User: The target is an AraC family transcriptional regulator from Limosilactobacillus reuteri.

Its sequence: MKEKYSHNSSLPFSNKEAQISRDLVIAIENRVNNDDEKPSFNFSDLCKELGISSGYGHRVFKKVYGTTPLHFIDREKYKKAQRLLEYSGNSIEEVAYMVGAANVSIFSKQFKKWSGYSPSEYRKQIIKKRSVRSKNQTGYFE

The starting 92-residue minibinder: DDDDDDFFDSNFEEEFKQNYKELANDLKAVKKSGKGSDKEIKDLKDILKALKAYKKAYDASDDGDDAYEIRDDFYDGFIKGSELADAILASQ

Structure prediction before any mutation:
């Protein structure tokens, strides 16, 4: 359990700032994790829905969470892409669509930047790890 | 529609328009308030110029690596400008 304020990591923020930031996170998570359609939103519109300016929303979000809203959104989309790549049957194009990418090439470059692997390479690593686990019979190597 | 051409480009295009317009309006409010110093008003103007320059560089980018960093630079500048404008308008 961390103290509410500490001398080395806490920035003061109000209960109102914490609540606004949490509402923004919930809104982002709901928009990214909606599997029935590609995500189509921007942070400024989420701020409007809460009755705050985009500048205020960006500052409060960064103050409370330590990162920009767009970086946070990209990270949530990246996490979703990882999960979808791990399921069999999803093509790279389908994964790109499900995270709201209109361009598979840009999706692949961004995914590689975040993971170190293209989406196809990442999937191959997951399949290889599952094959090794199913063949592990002793837990010792020769 | 043009807004679906790129995973990050469609979101950033609309984000640029809305955020630039908001900060430009903040500058107008600062000028009307009479609270901003000449230096502070100059700083806000310079930030707005920098935001346009980042948009132009973003539009000229050919792939996601440079575009990603330019986008981050845009948002750092926007946050700085918004913080400055709000501090001026809140001053007594």
């Amino acid at each position: 359990m961390k103290e509410k304020y500490s001398h080395n990591s806490s920035l003061p923020f109000s209960n109102k700032e914490a609540q606004i930031s949490r509402d923004l996170v919930i809104a982002i998570e709901n928009r990214v994790n909606n599997d029935d359609e590609k995500p189509s939103f921007n942070f400024s519109d989420l701020c409007k829905e809460l009755g705050i300016s985009s500048g205020y929303g960006h500052r409060v979000f960064k103050k409370v969470y330590g990162t920009t809203p767009l970086h946070f959104i990209d990270r949530e989309k990246y996490k979703k892409a990882q999960r979808l790549l791990e399921y069999s049957g999803n093509s790279i194009e389908e994964v790109a669509y499900m995270v709201g990418a209109a361009n598979v090439s840009i999706f692949s470059k961004q995914f590689k930047k975040w993971s170190g692997y293209s989406p196809s390479e990442y999937r191959k690593q997951i399949i290889k790890k599952r094959s090794v686990r199913s063949k592990n019979q002793t837990g010792y190597f020769e | 529609d043009d807004d679906d051409d790129d995973f990050f480009d469609s979101n950033f295009e609309e984000e640029f328009k809305q955020n630039y317009k908001e900060l430009a309006n903040d500058l107008k409010a600062v000028k009307k308030s009479g609270k901003g110093s000449d230096k502070e008003i100059k700083d806000l103007k310079d930030i707005l110029k920098a935001l346009k320059a980042y948009k132009k560089a973003y539009d000229a980018s050919d792939d996601g690596d440079d575009a990603y960093e330019i986008r981050d630079d845009f948002y750092d500048g926007f946050i700085k400008g918004s913080e400055l404008a709000d501090a001026i308008l809140a001053s007594q």

What is the site like?

Advisor: It is mostly helical. The binder's first helix meets a polar patch around target Ser44 and Ser54, its third helix crosses target His58, Arg59 and Leu70, and its N-terminal loop reaches toward target Ile106. All structures and outcomes here come from computation, not measurement.

User: The first trial is I79M, where the binder's isoleucine rests on target His58. What happens?

Advisor: It is predicted to be beneficial and joins the parent sequence, the best design so far. Met79 keeps that contact and adds target Arg59 and Lys62, probably because its flexible, unbranched chain reaches farther.

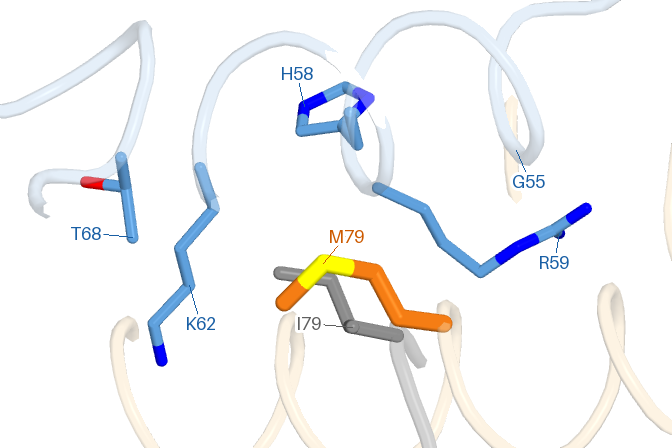
I79M near target His58, Arg59 and Lys62, with the old side chain gray, the new orange and target residues blue. Only one of the repeated predictions is pictured each time, with dashes for its possible hydrogen bonds; the text follows the consensus of the predictions, so the two can differ.

User: What about F8E, E22S, D62E and D72L? Phe8 lies against target Gly100 and Ala101, Glu22 hydrogen-bonds to the backbone of target Ser54 and Gly55, Asp62 has no regular partner, and Asp72 grazes target His71.

Advisor: They come out far behind in the prediction, with no reliable placement of the binder. Lost aromatic packing or backbone bonds could be responsible.

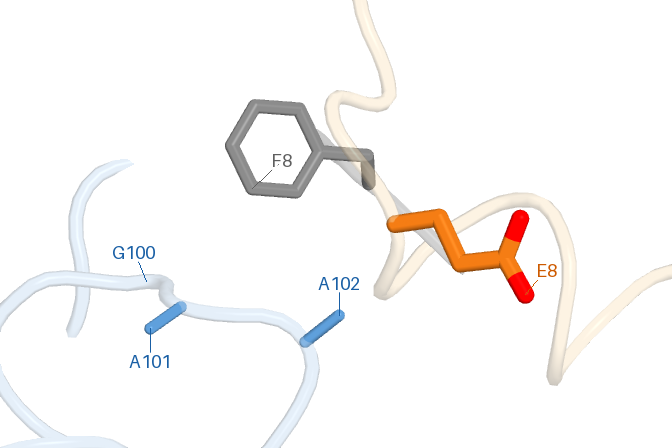
F8E beside target Gly100, Ala101 and Ala102.

User: And D9G, E14Q, N19K and D72N? Asn19 hydrogen-bonds to target Ser44 and Ser54, while the others brush target Gly100, Asn42 and His71, respectively.

Advisor: The set is predicted to be strongly deleterious, and the docking becomes uncertain. Lysine may be too long to serve those serines, though its effect is not isolated.

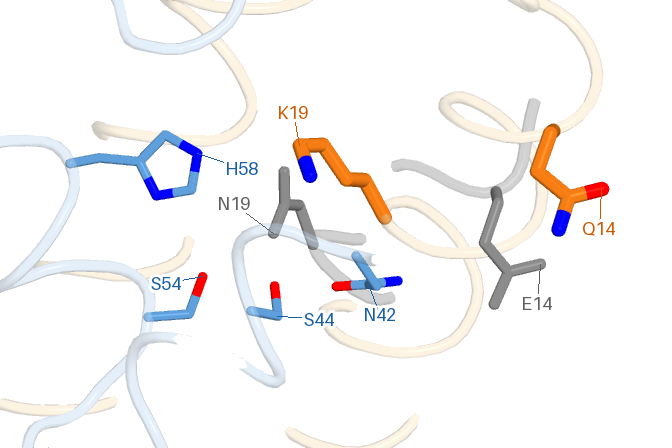
N19K and E14Q with target Asn42, Ser44 and Ser54.

User: Y68K replaces a tyrosine that skims target His71, Asp74, Gln110, Lys113 and Trp114. How does it fare?

Advisor: It is predicted to be neutral, so the parent sequence keeps Tyr68. Lys68 finds no lasting partner, the binder shifts, and its Gln18 loses a hydrogen bond to target Ser44. The ring's light contacts apparently contribute little here.

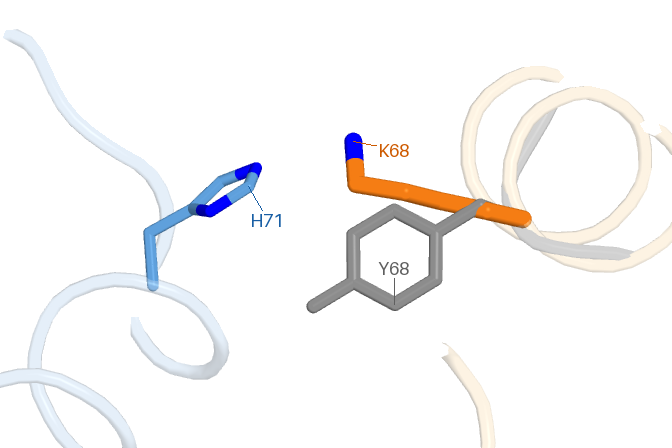
Y68K near target His71, with the old binder overlaid on the new pose.

User: What does E22S do alone? Glu22 sits against target Ser53 and Ser54 while making its backbone bonds.

Advisor: It falls far behind in the prediction, leaving no trustworthy complex. Glutamate's carboxylate suits the exposed backbone NH groups at the start of a helix, and serine is probably too short to reach them. This mutation could by itself account for the second trial's result.

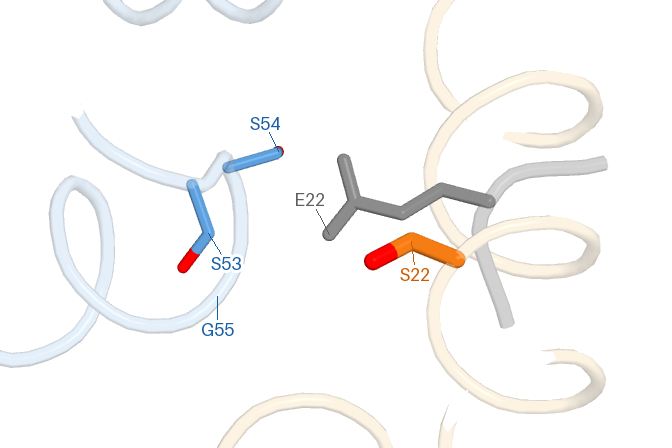
E22S beside target Ser53, Ser54 and Gly55.

User: Suppose that glutamate changes through E22W, alongside D65S, E83Q and D86N. Asp65 pairs with target Lys113, while Glu83 leans on target Arg59 and Asp86 forms a salt bridge to it.

Advisor: That is predicted to be highly deleterious, with no dependable binding geometry. Removing four carboxylates plausibly costs both the backbone bonds and the attraction to basic target residues.

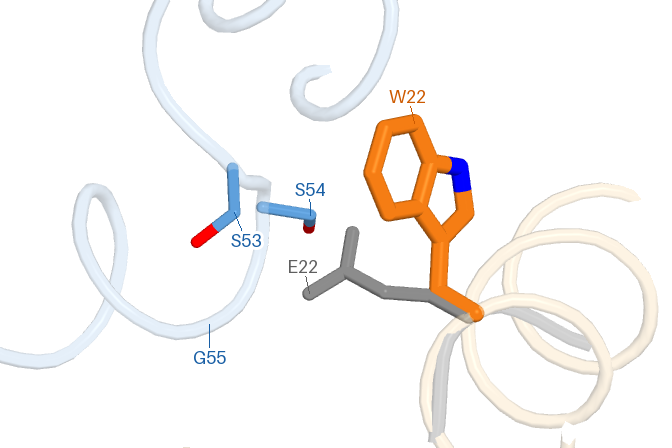
E22W overlaid on the earlier pose, by target Ser53, Ser54 and Gly55.

User: How about E15Q, D62R, D65P and Y68M? Glu15 touches target Asn42 and hydrogen-bonds to target Ser44 and the Phe43 backbone. Asp62 is free, Asp65 has its salt bridge, and Tyr68 its glancing contacts.

Advisor: The variant comes out far behind in the prediction. Gln15 keeps only the Asn42 contact, Arg62 and Pro65 engage nothing steadily, and Met68 grazes target His71 and Asp74. Binder Gln18 also loses its bond to target Ser44. The missing polar interactions are a likely cause.

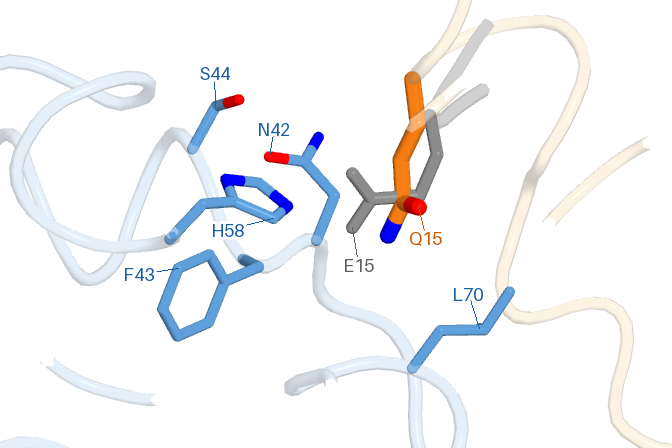
E15Q with target Asn42, Phe43 and Ser44.

User: Next are D9I, N19S, G64Q and F78S. Asp9 and Gly64 lightly touch target Gly100 and Lys109, respectively, Asn19 bonds to the two target serines, and Phe78 covers target Ser54 and Gly55.

Advisor: They are predicted to be strongly deleterious, and the binder's position is unresolved. Glycine leaves a flat surface that a ring can cover and serine cannot, so F78S is one suspect.

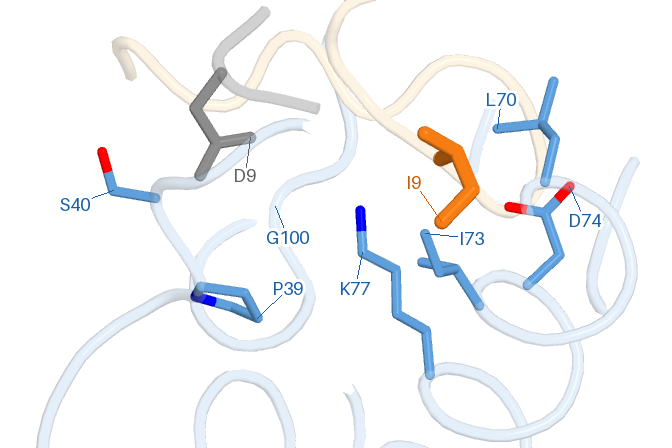
D9I overlaid on the earlier pose, near target Asp74, Lys77 and Gly100.

User: What of D4G, D5F, D6Y and F7L in the loop? The aspartates have no stable contacts, and Phe7 just reaches target Ala102.

Advisor: These come out ahead in the prediction, and all four enter the parent sequence. The binder shifts, setting Tyr6 against target Gln110 and Leu7 against target Ile106, while Gly4 brushes target His71 and Phe5 target Gln110. A less acidic, more hydrophobic loop probably suits this partly nonpolar surface.

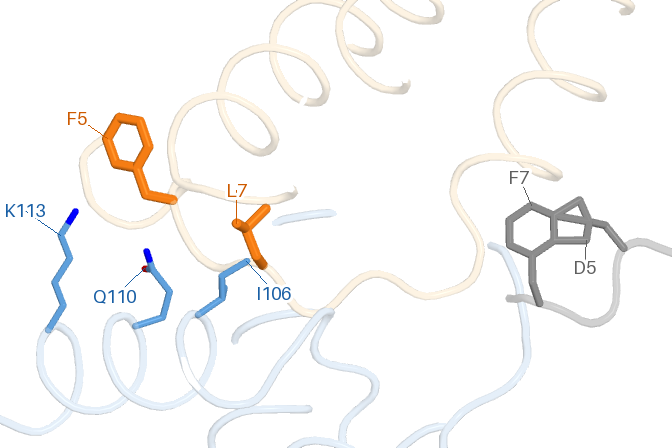
F7L and D5F near target Ile106, Gln110 and Lys113, with the old binder overlaid on the new pose.

User: And D9I, E15F, E22M and E83T? Asp9 skims target Lys77 and Gly100, Glu15 and Glu22 hold the target backbone, and Glu83 meets target Arg59.

Advisor: The prediction puts them far behind, without a credible docked arrangement. Phenylalanine and methionine cannot reproduce the glutamates' hydrogen bonds, which may explain it.

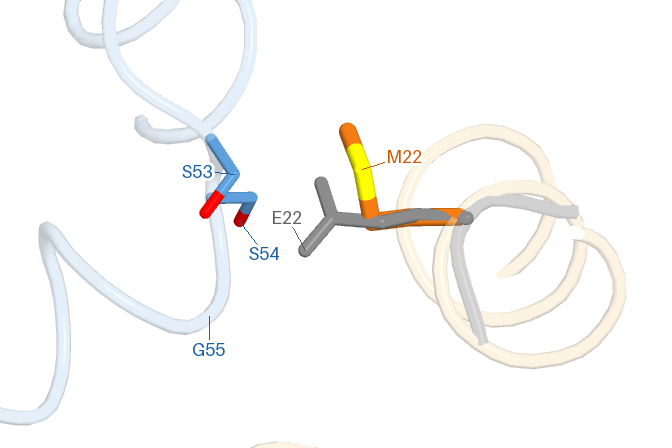
E22M overlaid on the earlier pose, beside target Ser53, Ser54 and Gly55.

User: Consider E15D, N19D, R71H and E83I. Glu15 and Glu83 sit as before, Asn19 bonds to target Ser54, and Arg71 lies on target Leu70 while pairing with target Asp74.

Advisor: This is predicted to be deleterious. Most contacts survive, but Asp15 misses the target Phe43 backbone and His71 on the binder makes no salt bridge. Shorter reach, and histidine's usual lack of charge, seem likely reasons.

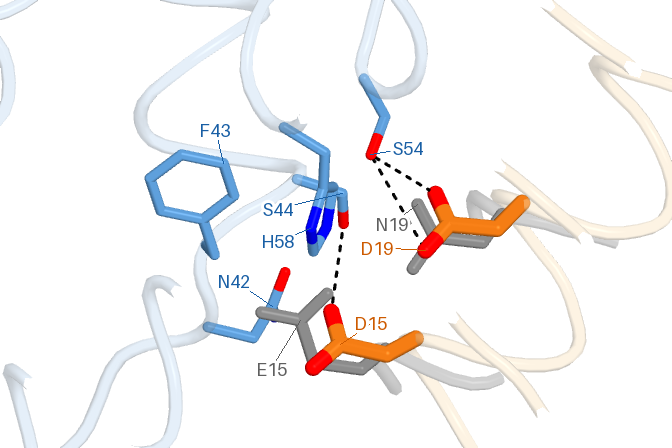
E15D and N19D with target Asn42, Phe43, Ser44 and Ser54.

User: What follows from F5T, L7E, R71H and D86Y? Phe5 grazes target Gln110, Leu7 contacts target Ile106, and Arg71 and Asp86 form salt bridges with target Asp74 and Arg59.

Advisor: They come out far behind in the prediction, and the interface cannot be placed reliably. Giving up loop hydrophobicity and two charge pairs together may be too costly.

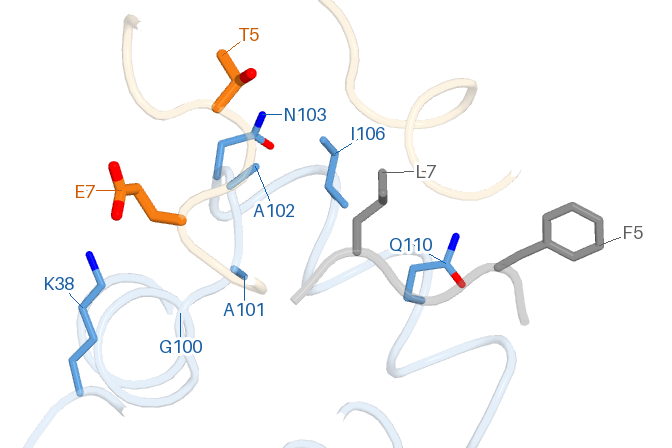
F5T and L7E overlaid on the earlier pose, near target Ala102, Ile106 and Gln110.

User: How does F8P do? Phe8 now nestles against target Lys77, Val99, Ala101 and Phe107, with its backbone hydrogen-bonded to that lysine.

Advisor: It is predicted to be neutral, and Phe8 stays. Pro8 rests on target Ile106 and makes a main-chain hydrogen bond with target Ala102, perhaps offsetting the lost contacts.

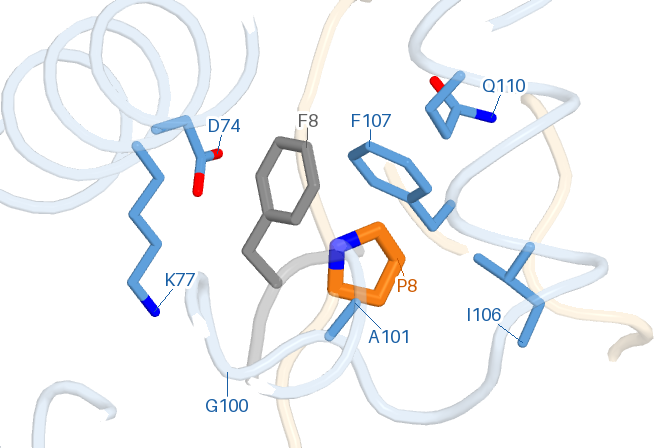
F8P among target Lys77, Ala101, Ile106 and Phe107.

User: And Y6V, N19F, E22T and D86F? Tyr6 lies on target Gln110, Asn19 and Glu22 both bond to target Ser54, and Asp86 pairs with target Arg59.

Advisor: The combination is predicted to be highly deleterious, yielding no convincing complex. Threonine at 22 probably shares serine's lack of reach, although the other mutations may contribute.

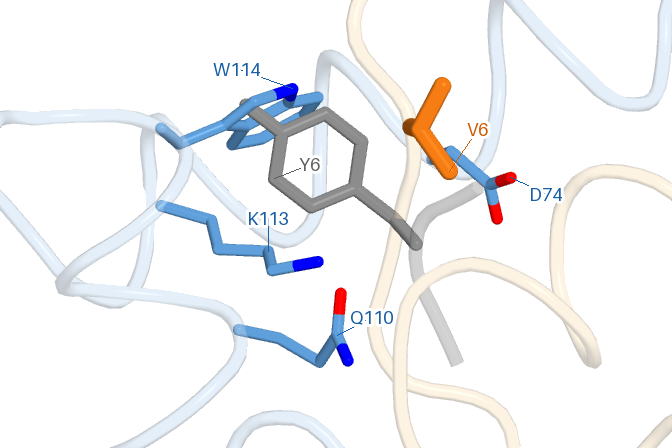
Y6V near target Gln110, Lys113 and Trp114.

User: What about D3F, S10E, Q18K and G64D? Asp3 bonds through its backbone to target His71, Ser10 brushes target Lys38 and Gly100, Gln18 touches target Ser44 and hydrogen-bonds to target Asp45, and Gly64 has no steady partner.

Advisor: They are predicted to be beneficial and pass into the parent sequence. Lys18 forms a salt bridge with target Asp45, and Asp64 forms one with target Lys109 plus a hydrogen bond to target Gln110. Phe3 grazes target Trp114, and Glu10 is unengaged. Binder Leu7 picks up target Gly100, and binder Met79 regains target Lys62. The new charge pairs plausibly help, but neither is tested alone.

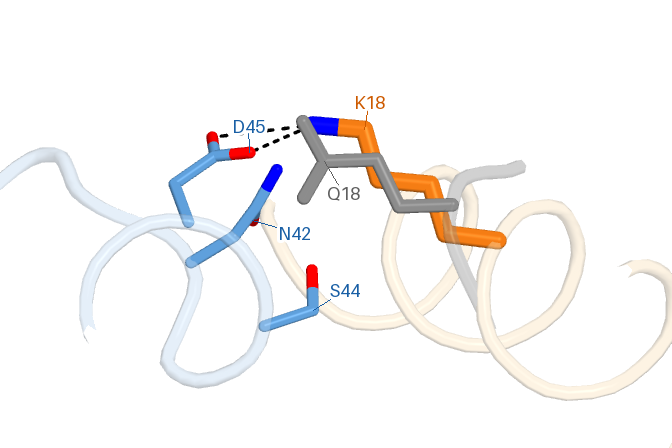
Q18K with target Asn42, Ser44 and Asp45.

User: Then F3D, Y6D, N11G and M79L? Phe3 skims target Trp114, and Tyr6 target Ile106 and Gln110. Asn11 bonds to the target Phe41 backbone, and Met79 spans target His58, Arg59 and Lys62.

Advisor: These land far behind in the prediction. Asp3 and Gly11 lose contact, Asp6 just reaches target Ala102, and Leu79 keeps only target Arg59. The binder shifts, and its Phe5 leaves target Asp74, Lys77 and Tyr78. The lost packing probably outweighs new contacts from binder Asn19 to target Ser44 and binder Tyr68 to target Gln110.

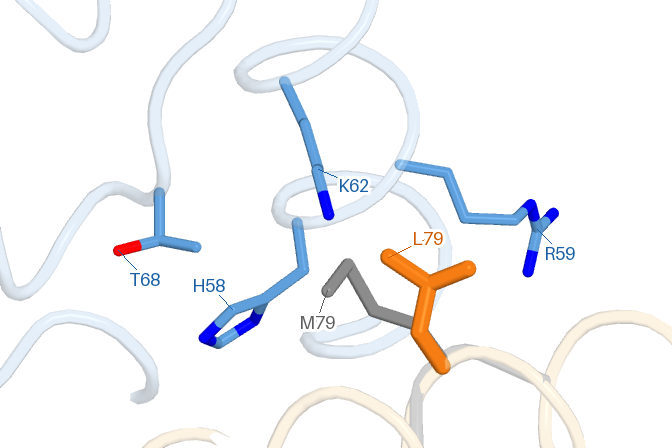
M79L beside target His58, Arg59 and Lys62.

User: And N11F, E15N, K18N and E22D? Asn11, Glu15 and Glu22 all bond to the target backbone, and Lys18 pairs with target Asp45.

Advisor: They are predicted to be strongly deleterious, with the binder's placement in doubt. Shortening three polar side chains and making another nonpolar likely disrupts the first helix's network of bonds.

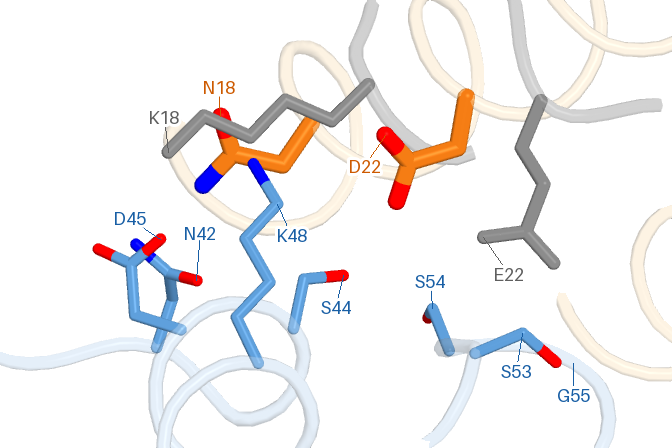
E22D and K18N with target Asp45, Ser53, Ser54 and Gly55.

User: Which design is best overall?

Advisor: The one combining D3F, D4G, D5F, D6Y, F7L, S10E, Q18K, G64D and I79M. It comes out far ahead of the start in the prediction, with a confidently modelled interface.

Its sequence: DDFGFYLFDENFEEEFKKNYKELANDLKAVKKSGKGSDKEIKDLKDILKALKAYKKAYDASDDDDDAYEIRDDFYDGFMKGSELADAILASQ

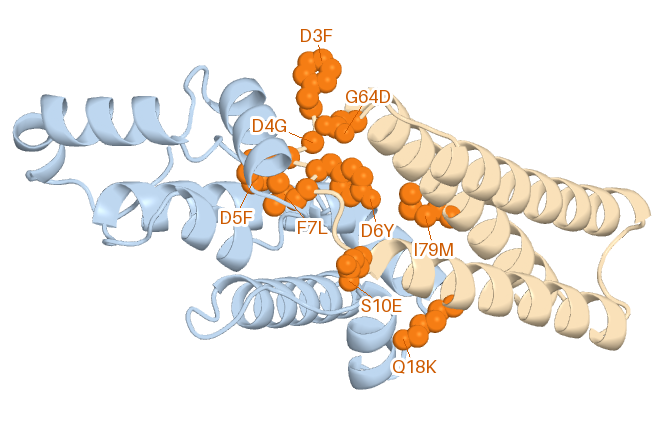
The final complex, with the target pale blue, the binder pale orange and side chains that differ from the start as orange spheres.

User: What does this target want from a binder?

Advisor: The predictions favor long carboxylates at binder positions 15 and 22, reaching the target backbone at Phe43 and Ser44, and at Ser54 and Gly55. They also favor flexible methionine at 79. Single mutations support Glu22 and Met79, whereas the rest is inferred from grouped mutations and modelled contacts.

In the loop, the predictions favor hydrophobic residues, with binder Phe5 against target Tyr78, Phe107 and Phe111, and binder Leu7 against target Val99 and Ala101. Along the helices, binder Tyr75 and Phe78 supply aromatic packing and Asn19 a hydrogen bond, while binder Lys18, Asp64, Asp65, Arg71 and Asp86 complement target Asp45, Lys109, Lys113, Asp74 and Arg59, respectively.

Binder positions 8 and 68 each tolerate the one substitution tried alone. The predictions disfavor shortening the two glutamates or making them hydrophobic, removing salt bridges, and replacing the loop's hydrophobic residues with acids.